Designing a minibinder for an ABC transporter ATP-binding protein

A phenylalanine on a surface loop marks this site, with nonpolar side chains, an arginine and a glutamate nearby. It belongs to the target, the ATP-binding protein of a branched-chain amino-acid ABC transport system.

Target sequence: MLIVKDLHVYYGLIEAVKGIDFKVETGHIVSLIGSNGAGKTSTLNALLNSVKRTGEVNFLGYDTKRHLTHTLVQKGIALVPEGRRVFINLSVEENLKIGAFNNAENYEHLREQMYKLFPRLASKKHALAGTLSGGEAQMLAISRALMSEPKLLMLDEPSLGLAPKIVGEVFDIIVRLKEEGITILLVEQNAYSALKISDYAYVLENGRIVMENEAKNLIGDDEIRKKYLGL

Starting binder, 83 residues: DKEKRELFRLVINSLVKHGKLSPEDAKYFRKRADVWFDKLIAMGDDEESIKKIDRAKDDLIDDMVSYGVDKNSLEDLFYIIMQ

Co-folded model of the target and the binder:
Amino acid sequence: MLIVKDLHVYYGLIEAVKGIDFKVETGHIVSLIGSNGAGKTSTLNALLNSVKRTGEVNFLGYDTKRHLTHTLVQKGIALVPEGRRVFINLSVEENLKIGAFNNAENYEHLREQMYKLFPRLASKKHALAGTLSGGEAQMLAISRALMSEPKLLMLDEPSLGLAPKIVGEVFDIIVRLKEEGITILLVEQNAYSALKISDYAYVLENGRIVMENEAKNLIGDDEIRKKYLGL
Amino acid sequence: DKEKRELFRLVINSLVKHGKLSPEDAKYFRKRADVWFDKLIAMGDDEESIKKIDRAKDDLIDDMVSYGVDKNSLEDLFYIIMQ
């Protein structure tokens, strides 16, 4: 699905990502885990060419270096950014329609699929998105991204700032999306929850990948357990 | 282009539907946005043209925010439009 080689990201003199290599296999959940400031969001923005970057990024066999962000989105990359960003003054249903703006012919079918997957959104389809709980808003943000019919769904810290119960609901949603055949790149500071649902994971520290393995092996790793899992 | 103007109009029409903009204010902002879209289509790809279109976008967003529209939503909308 996605192959990344020697990715660098600069903000002036600050090198946020310092030459990283990783891949995302089709049908997998792959995680980038690490603390705040490790380069996670910069990595996702660089994959969409939203920030200046160097290195090789191959998506579905295509070199992405010369493509605009719009083209990459049309090729099947979607990003759910940090912060549960929804249109708070529009209804749930209107938010979904915005997500389908380049996919209008499939809007009604996909909308009904979203309501089937997320019954809590269906029960509130006419409510303003600003009245949603944090978990419901996160469900809507994810659903809106799915309206483009992505091949790769990228999630930027979807659990950030949510109560522990709601965190569990968000990760259950991510598992369901994988079961529906979606390929997922998950960026998370919540290492345990991310590893628990992932097939493969990369540990990012100070802009470098310092460890990688099948997620089941990382959960059992003594260094990871001590440093990231509090176990 | 046509989809991007339709997206903007969808958001404006929805704001009117929910009482967040008056019909008169919506007419004003549709007109302002059409001018901005015409500039976007006509702009060059040089750094100065990009800065000018971004400044005009920010001015439109700030004006809509002064009428009570959520800033983050508008920033997200124009991010989508400008891709």
């Amino acid at each position: 699905m996605l192959i990344v080689k020697d990715l660098h990201v600069y903000y002036g003199l600050i090198e946020a990502v310092k030459g990283i290599d990783f891949k995302v296999e089709t049908g997998h959940i792959v995680s980038l885990i690490g603390s705040n400031g490790a380069g996670k969001t910069s990595t996702l923005n660089a994959l969409l060419n939203s920030v200046k970057r160097t290195g090789e990024v191959n998506f579905l066999g295509y070199d992405t270096k010369r493509h605009l962000t719009h083209t990459l989105v049309q090729k099947g990359i979607a990003l759910v950014p940090e912060g549960r960003r929804v249109f708070i003054n529009l209804s749930v249903e209107e938010n979904l329609k915005i997500g389908a703006f380049n996919n209008a012919e499939n809007y009604e079918h996909l909308r009904e699929q979203m309501y089937k997957l997320f019954p809590r959104l269906a029960s509130k389809k006419h409510a303003l998105a600003g009245t949603l709980s944090g978990g419901e808003a996160q469900m809507l943000a994810i659903s809106r991204a799915l309206m483009s019919e992505p091949k790769l769904l990228m999630l930027d810290e979807p659990s950030l700032g949510l109560a522990p119960k709601i965190v569990g609901e968000v990760f259950d949603i991510i598992v369901r999306l994988k079961e529906e055949g979606i390929t997922i790149l998950l960026v998370e500071q919540n290492a345990y929850s991310a590893l628990k649902i992932s097939d493969y994971a990369y540990v990012l520290e100070n802009g470098r990948i310092v460890m990688e393995n099948e997620a089941k092996n990382l959960i059992g790793d003594d260094e990871i357990r001590k440093k990231y899992l509090g176990l | 282009d046509k989809e991007k103007r339709e997206l903007f109009r969808l958001v404006i029409n929805s704001l009117v539907k929910h009482g967040k903009l008056s019909p008169e204010d919506a007419k004003y902002f549709r007109k302002r946005a059409d001018v901005w879209f015409d500039k976007l289509i006509a702009m060059g790809d040089d750094e100065e043209s990009i800065k000018k279109i971004d400044r005009a976008k920010d001015d439109l967003i700030d004006d809509m925010v002064s009428y009570g529209v959520d800033k983050n939503s508008l920033e997200d909308l124009f991010y989508i439009i400008m891709q």

That phenylalanine, target F87, meets the binder's helix 4, while helix 1 lies along target L90, E94, K97, I98 and F101. All structures and binding effects here are computed, not measured. Each variant mutates the working design, the best binder so far, and is compared with it.

1. Problem: H18 in helix 1 hydrogen-bonds to target E94 and touches target L128, while N72 in helix 4 grazes target R85. What do H18->Q and N72->D do? Solution: Predicted binding is far weaker, and no reliable binding mode emerges. Glutamine can form hydrogen bonds but may lack the ring's fit, though either mutation could be responsible.

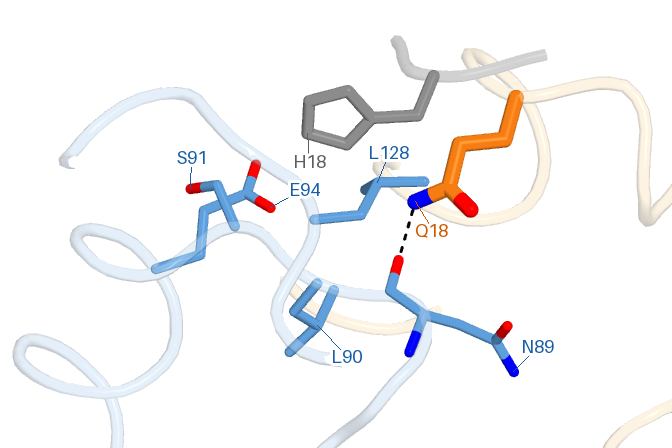
H18->Q near target E94 and L128, with the old side chain gray, the new one orange and target residues blue. Each close-up shows one of several predicted models, with close polar atoms joined by dashes; only those that persist from model to model count as bonds in the text.

2. Problem: Y79 in helix 4 hydrogen-bonds to target S50. What if N72->D comes with Y79->F? Solution: Predicted binding is about the same, and the starting design stays. Neither new residue keeps a steady target contact, and binder V11 leaves target L90. The hydroxyl seems dispensable, and H18->Q becomes the likelier cause in variant 1.

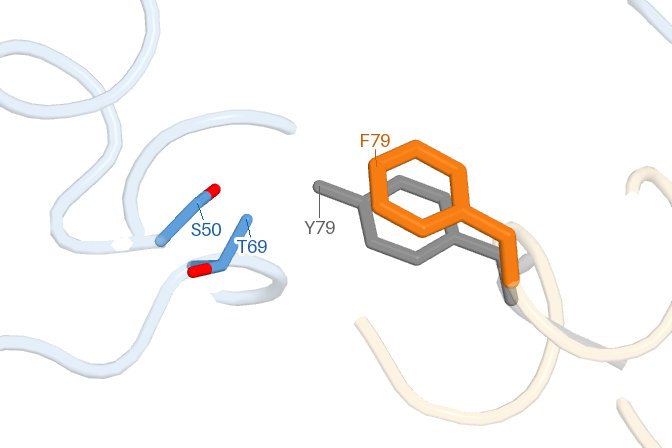
Y79->F with target S50 and T69.

3. Problem: L15 in helix 1 rests on target L90, and the binder's loop residue D70 on target I88. How do L15->Y and D70->W fare? Solution: They are expected to hurt greatly, and the binder's placement becomes uncertain. One or both large rings may crowd this target loop.

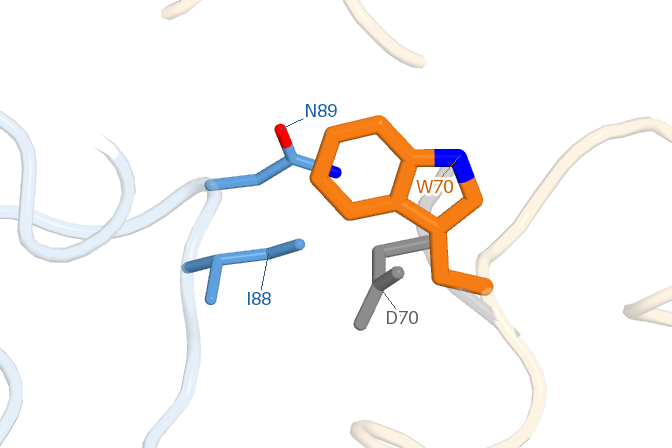
D70->W with target I88 and N89.

4. Problem: S73 in helix 4 sits against target F87. What happens when S73->Y joins L15->M, at the contact with target L90? Solution: The variant is predicted to bind far more weakly, with no dependable pose. A tyrosine may not fit where a small serine already reaches the target.

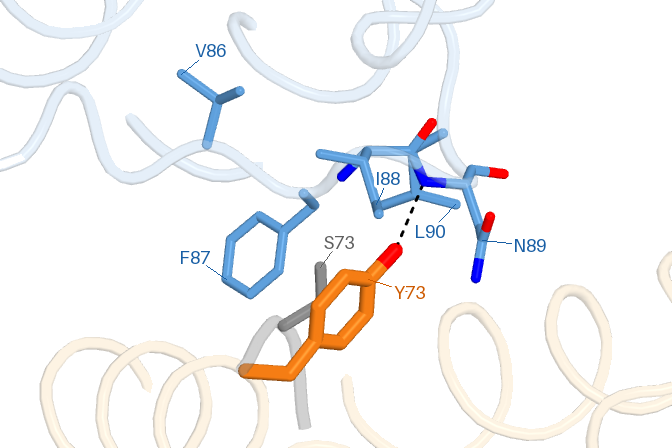
S73->Y with target residues V86 through L90.

5. Problem: The binder's loop residue K20 touches target N89, and I80 in helix 4 touches target F101. What follows from K20->H and I80->L? Solution: Predicted binding is weaker, and the docking is uncertain. Leucine's different branching or histidine's shorter reach could disturb the fit, but their effects cannot be separated.

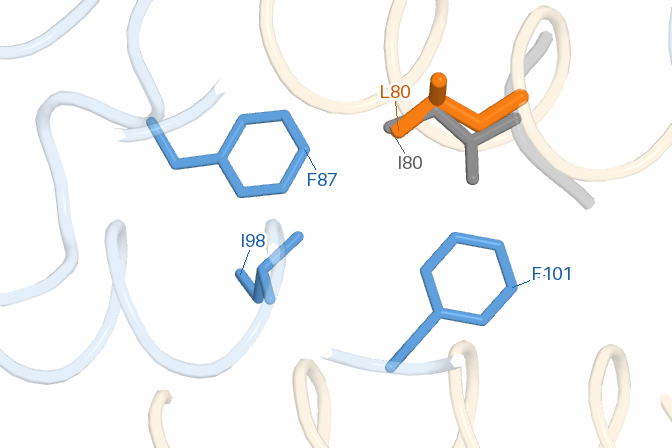
I80->L with target F87, I98 and F101.

6. Problem: L10 in helix 1 lies against target K97, and binder Y79 bonds to target S50. What about L10->Q with Y79->L? Solution: The variant is level by the score and is not kept. The glutamine only brushes target K97, the leucine has no steady partner, and binder D70 gains a backbone hydrogen bond to target N89. The original contacts may matter little, or the new bond may compensate.

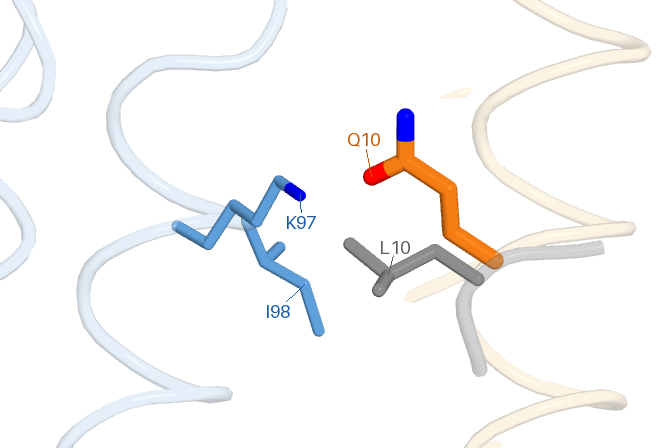
L10->Q with target K97 and I98.

7. Problem: In helix 4, N72 grazes target R85 and L77 presses on target F87. What do N72->E and L77->W bring? Solution: Predicted binding is much weaker, without a trustworthy pose. Since position 72 tolerates an acid in variant 2, tryptophan's bulk is the likelier cause.

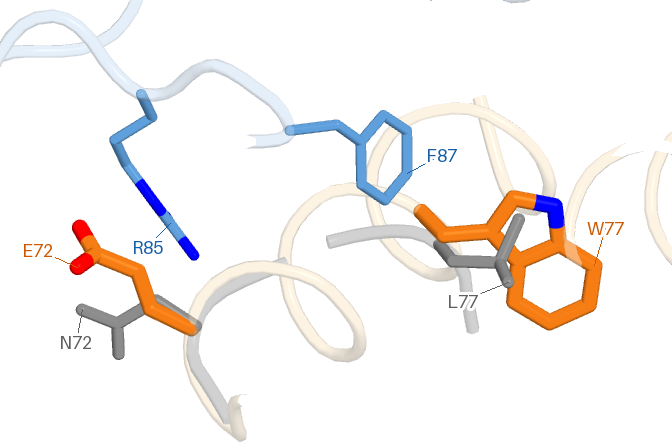
L77->W and N72->E with target R85 and F87.

8. Problem: E3 in helix 1 skims target F101 and N102, and binder H18 bonds to target E94. How do E3->L and H18->I compare? Solution: The variant is far inferior by the score and cannot be placed reliably. Isoleucine cannot hydrogen-bond to the glutamate through its side chain, which may contribute.

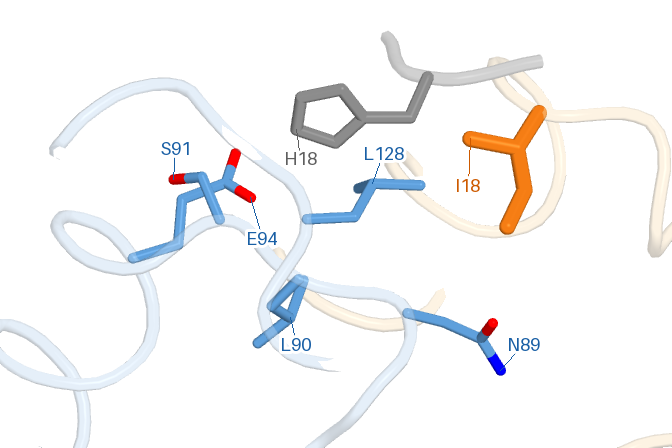
H18->I with target L90, E94 and L128.

9. Problem: K17 in helix 1 forms a salt bridge with target E94, and binder S73 touches target F87. What comes of K17->S and S73->K? Solution: The pair is expected to hurt badly, and no convincing complex forms. Removing a charge pair and putting a long, charged chain beside a phenylalanine could each be costly.

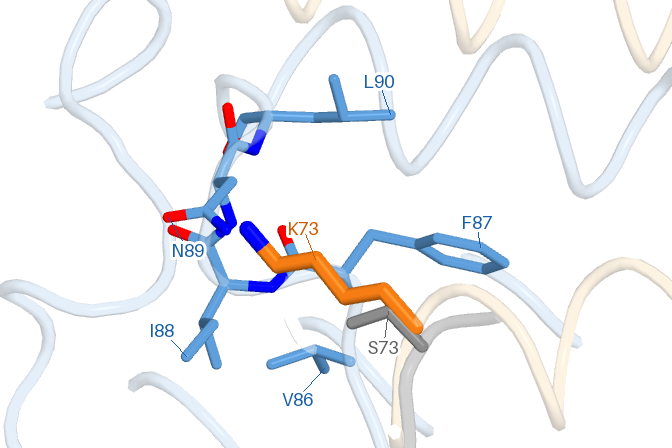
S73->K, overlaid on the working design's pose, with target residues V86 through L90.

10. Problem: What if H18->R and S73->M lengthen the side chains meeting target E94 and F87, respectively? Solution: This binder is predicted to bind much more weakly, in no clear orientation. Arginine suits an acid and methionine suits an aromatic ring, so shape may matter more here than chemical class.

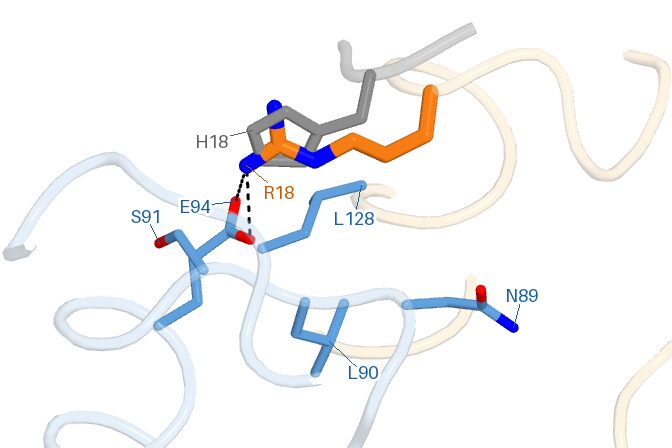
H18->R with target L90, E94 and L128.

11. Problem: In helix 4, D76 forms a salt bridge with target R85, and L77 contacts target F87. What is the effect of D76->P and L77->D? Solution: Predicted binding is far weaker, and the pose is unresolved. Proline may distort the helix, and aspartate is probably a poor partner for a nonpolar ring.

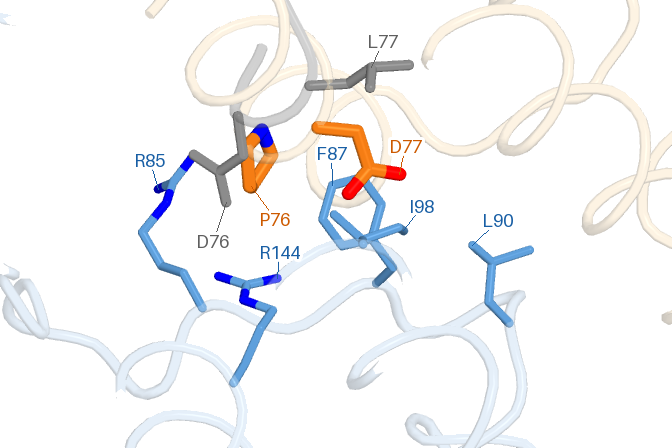
L77->D and D76->P, overlaid on the working design's pose, with target R85, F87 and R144.

12. Problem: E47 in helix 3 has no steady target contact, while binder D76 pairs with target R85. What do E47->D and D76->L do? Solution: Predicted binding is far stronger, and this becomes the working design. Binder L76 packs against target R85, V86, F87 and R144, while binder D47 still has no partner and binder S14 loses its hydrogen bond to target E94. Neither mutation is tested alone, but the contacts suggest that nonpolar packing, which arginine's carbon stalk can also offer, outweighs an exposed salt bridge.

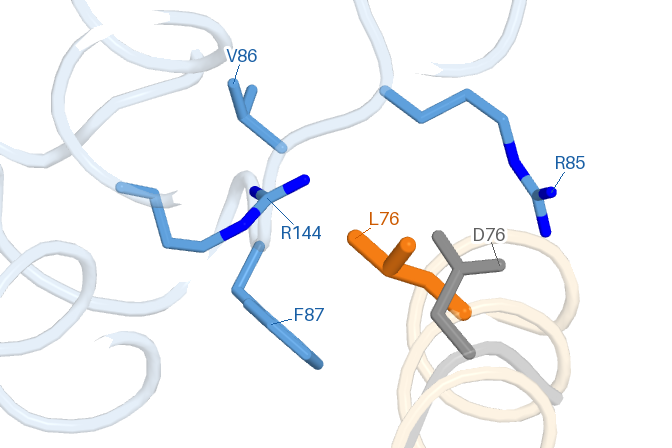
D76->L with target R85, V86, F87 and R144.

13. Problem: Binder K17 pairs with target E94, and binder L76 now occupies the patch beside target F87. How do K17->I and L76->F fare? Solution: The variant is far inferior by the score. The isoleucine makes no steady contact. The ring touches target P81, R85, F87 and R144 but misses V86, and binder N72 gains a backbone hydrogen bond to target R85. The lost salt bridge or the altered packing could explain the drop.

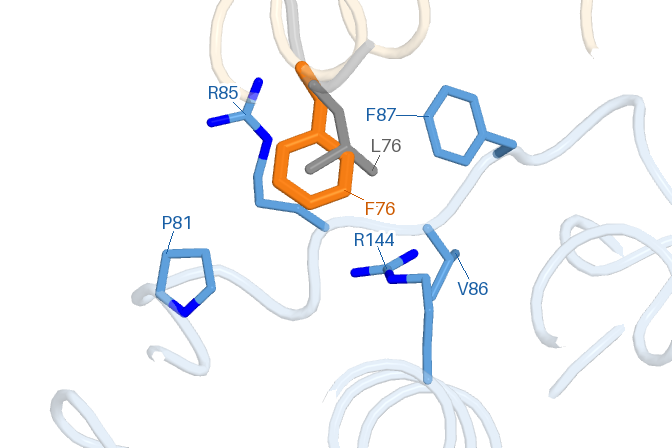
L76->F with target P81, R85, V86, F87 and R144.

14. Problem: What if L76->F comes instead with E3->K, at a position that skims target F101 and N102? Solution: Predicted binding is again far weaker. The lysine skims the same residues, and the ring again trades target V86 for P81. The shared mutation suggests that a flat ring fits this patch less well than a branched leucine.

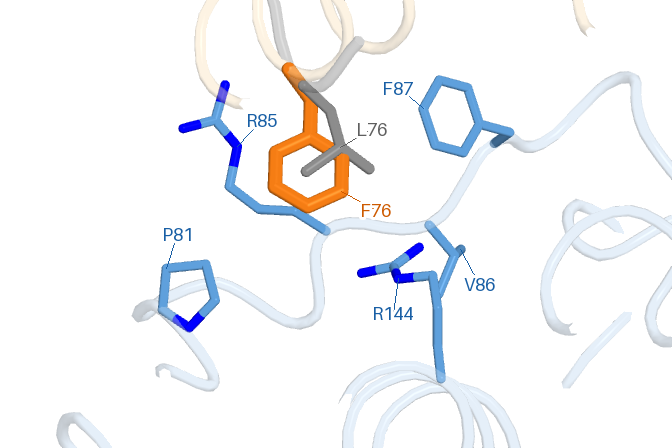
L76->F among target P81, R85, V86, F87 and R144.

15. Problem: Binder H18 still meets target E94 and L128, and binder S73 meets target F87. What happens with H18->K and S73->Y? Solution: They are expected to hurt severely, leaving no credible pose. Crowding by tyrosine is plausible, as in variant 4, and flexible lysine may be a poor substitute for histidine.

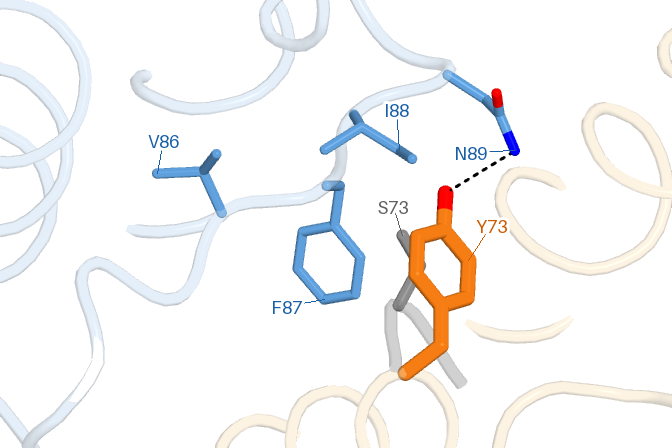
S73->Y with target V86, F87, I88 and N89.

16. Problem: What do H18->Y and D70->W do at the contacts with target E94 and I88, respectively? Solution: The variant is predicted to bind far more weakly. The tyrosine hydrogen-bonds to target E94 and touches target L90 and L128, while the tryptophan moves to target N89. Binder L15, K20 and S73 lose their contacts with target L90, N89 and F87, so the larger rings may push their neighbors off the loop.

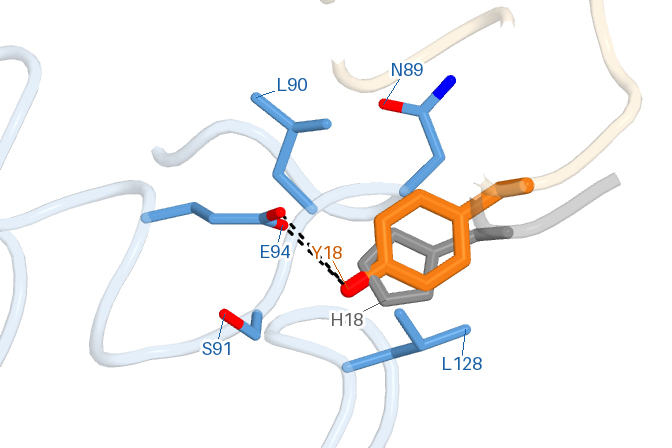
H18->Y with target L90, E94 and L128.

17. Problem: Binder K20 touches target N89, and binder L76 spans target R85, V86, F87 and R144. What about K20->A with L76->T? Solution: Predicted binding is much weaker. Alanine has no steady contact, and threonine keeps only target R85 and F87. Binder S14 regains its bond to target E94 and binder L15 reaches target N89, but these apparently cannot make up for the shortened side chains.

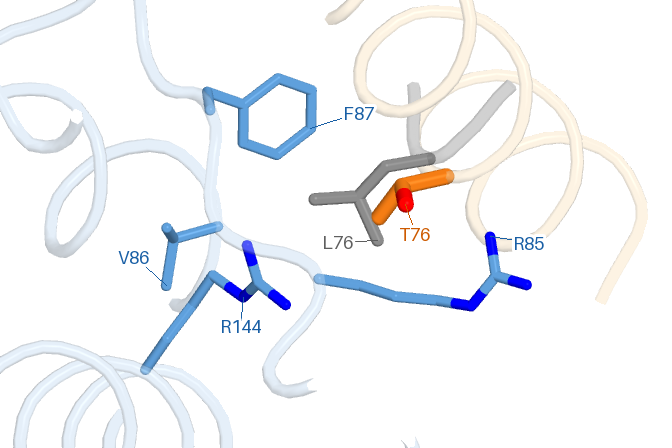
L76->T with target R85, V86, F87 and R144.

18. Problem: S14 in helix 1 lies against target L90 and E94, and binder Y79 now rests on target P81. What follows from S14->L and Y79->F? Solution: The variant is predicted to bind more tightly and becomes the working design. The leucine keeps serine's partners, and the phenylalanine contacts target L79 and P81. Binder E3 settles on target N102, while binder L15 and H18 lose target L90 and L128, respectively. Fuller nonpolar packing may explain the gain. Y79->F shows no benefit in variant 2, but its surroundings differ here, so either mutation may contribute.

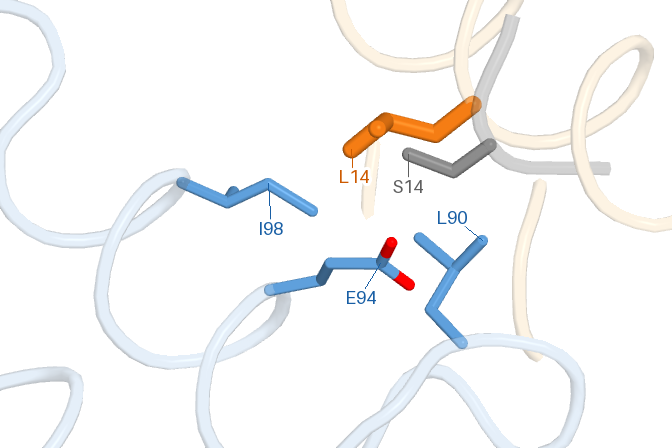
S14->L with target L90, E94 and I98.

The best design overall is variant 18, which carries S14->L, E47->D, D76->L and Y79->F. Its predicted binding is far stronger than the starting design's, and its interface is modelled with confidence.

Final sequence: DKEKRELFRLVINLLVKHGKLSPEDAKYFRKRADVWFDKLIAMGDDDESIKKIDRAKDDLIDDMVSYGVDKNSLELLFFIIMQ

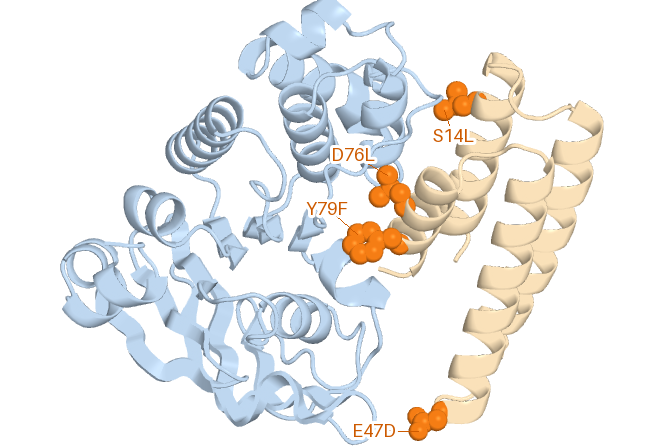
The final complex, with the target pale blue, the binder pale orange and side chains that differ from the start as orange spheres.

The predictions favor a binder that surrounds target F87 with moderately sized nonpolar side chains from helix 4: leucine at 76 and 77 and isoleucine at 80, beside a small serine at 73. Position 79 is more permissive, and phenylalanine suits it. On helix 1, L7, L10, V11 and L14 cover the target surface from L90 to F101, while K17 and H18 supply a charge and a hydrogen bond for target E94.

The predictions disfavor phenylalanine or threonine at binder position 76, bulky residues at 70 and 73, tryptophan or aspartate at 77, proline in helix 4, and every tested replacement of K17, H18 or K20. Because the mutations come in pairs, these warnings are inferences, best supported where they recur, at positions 18, 73 and 76.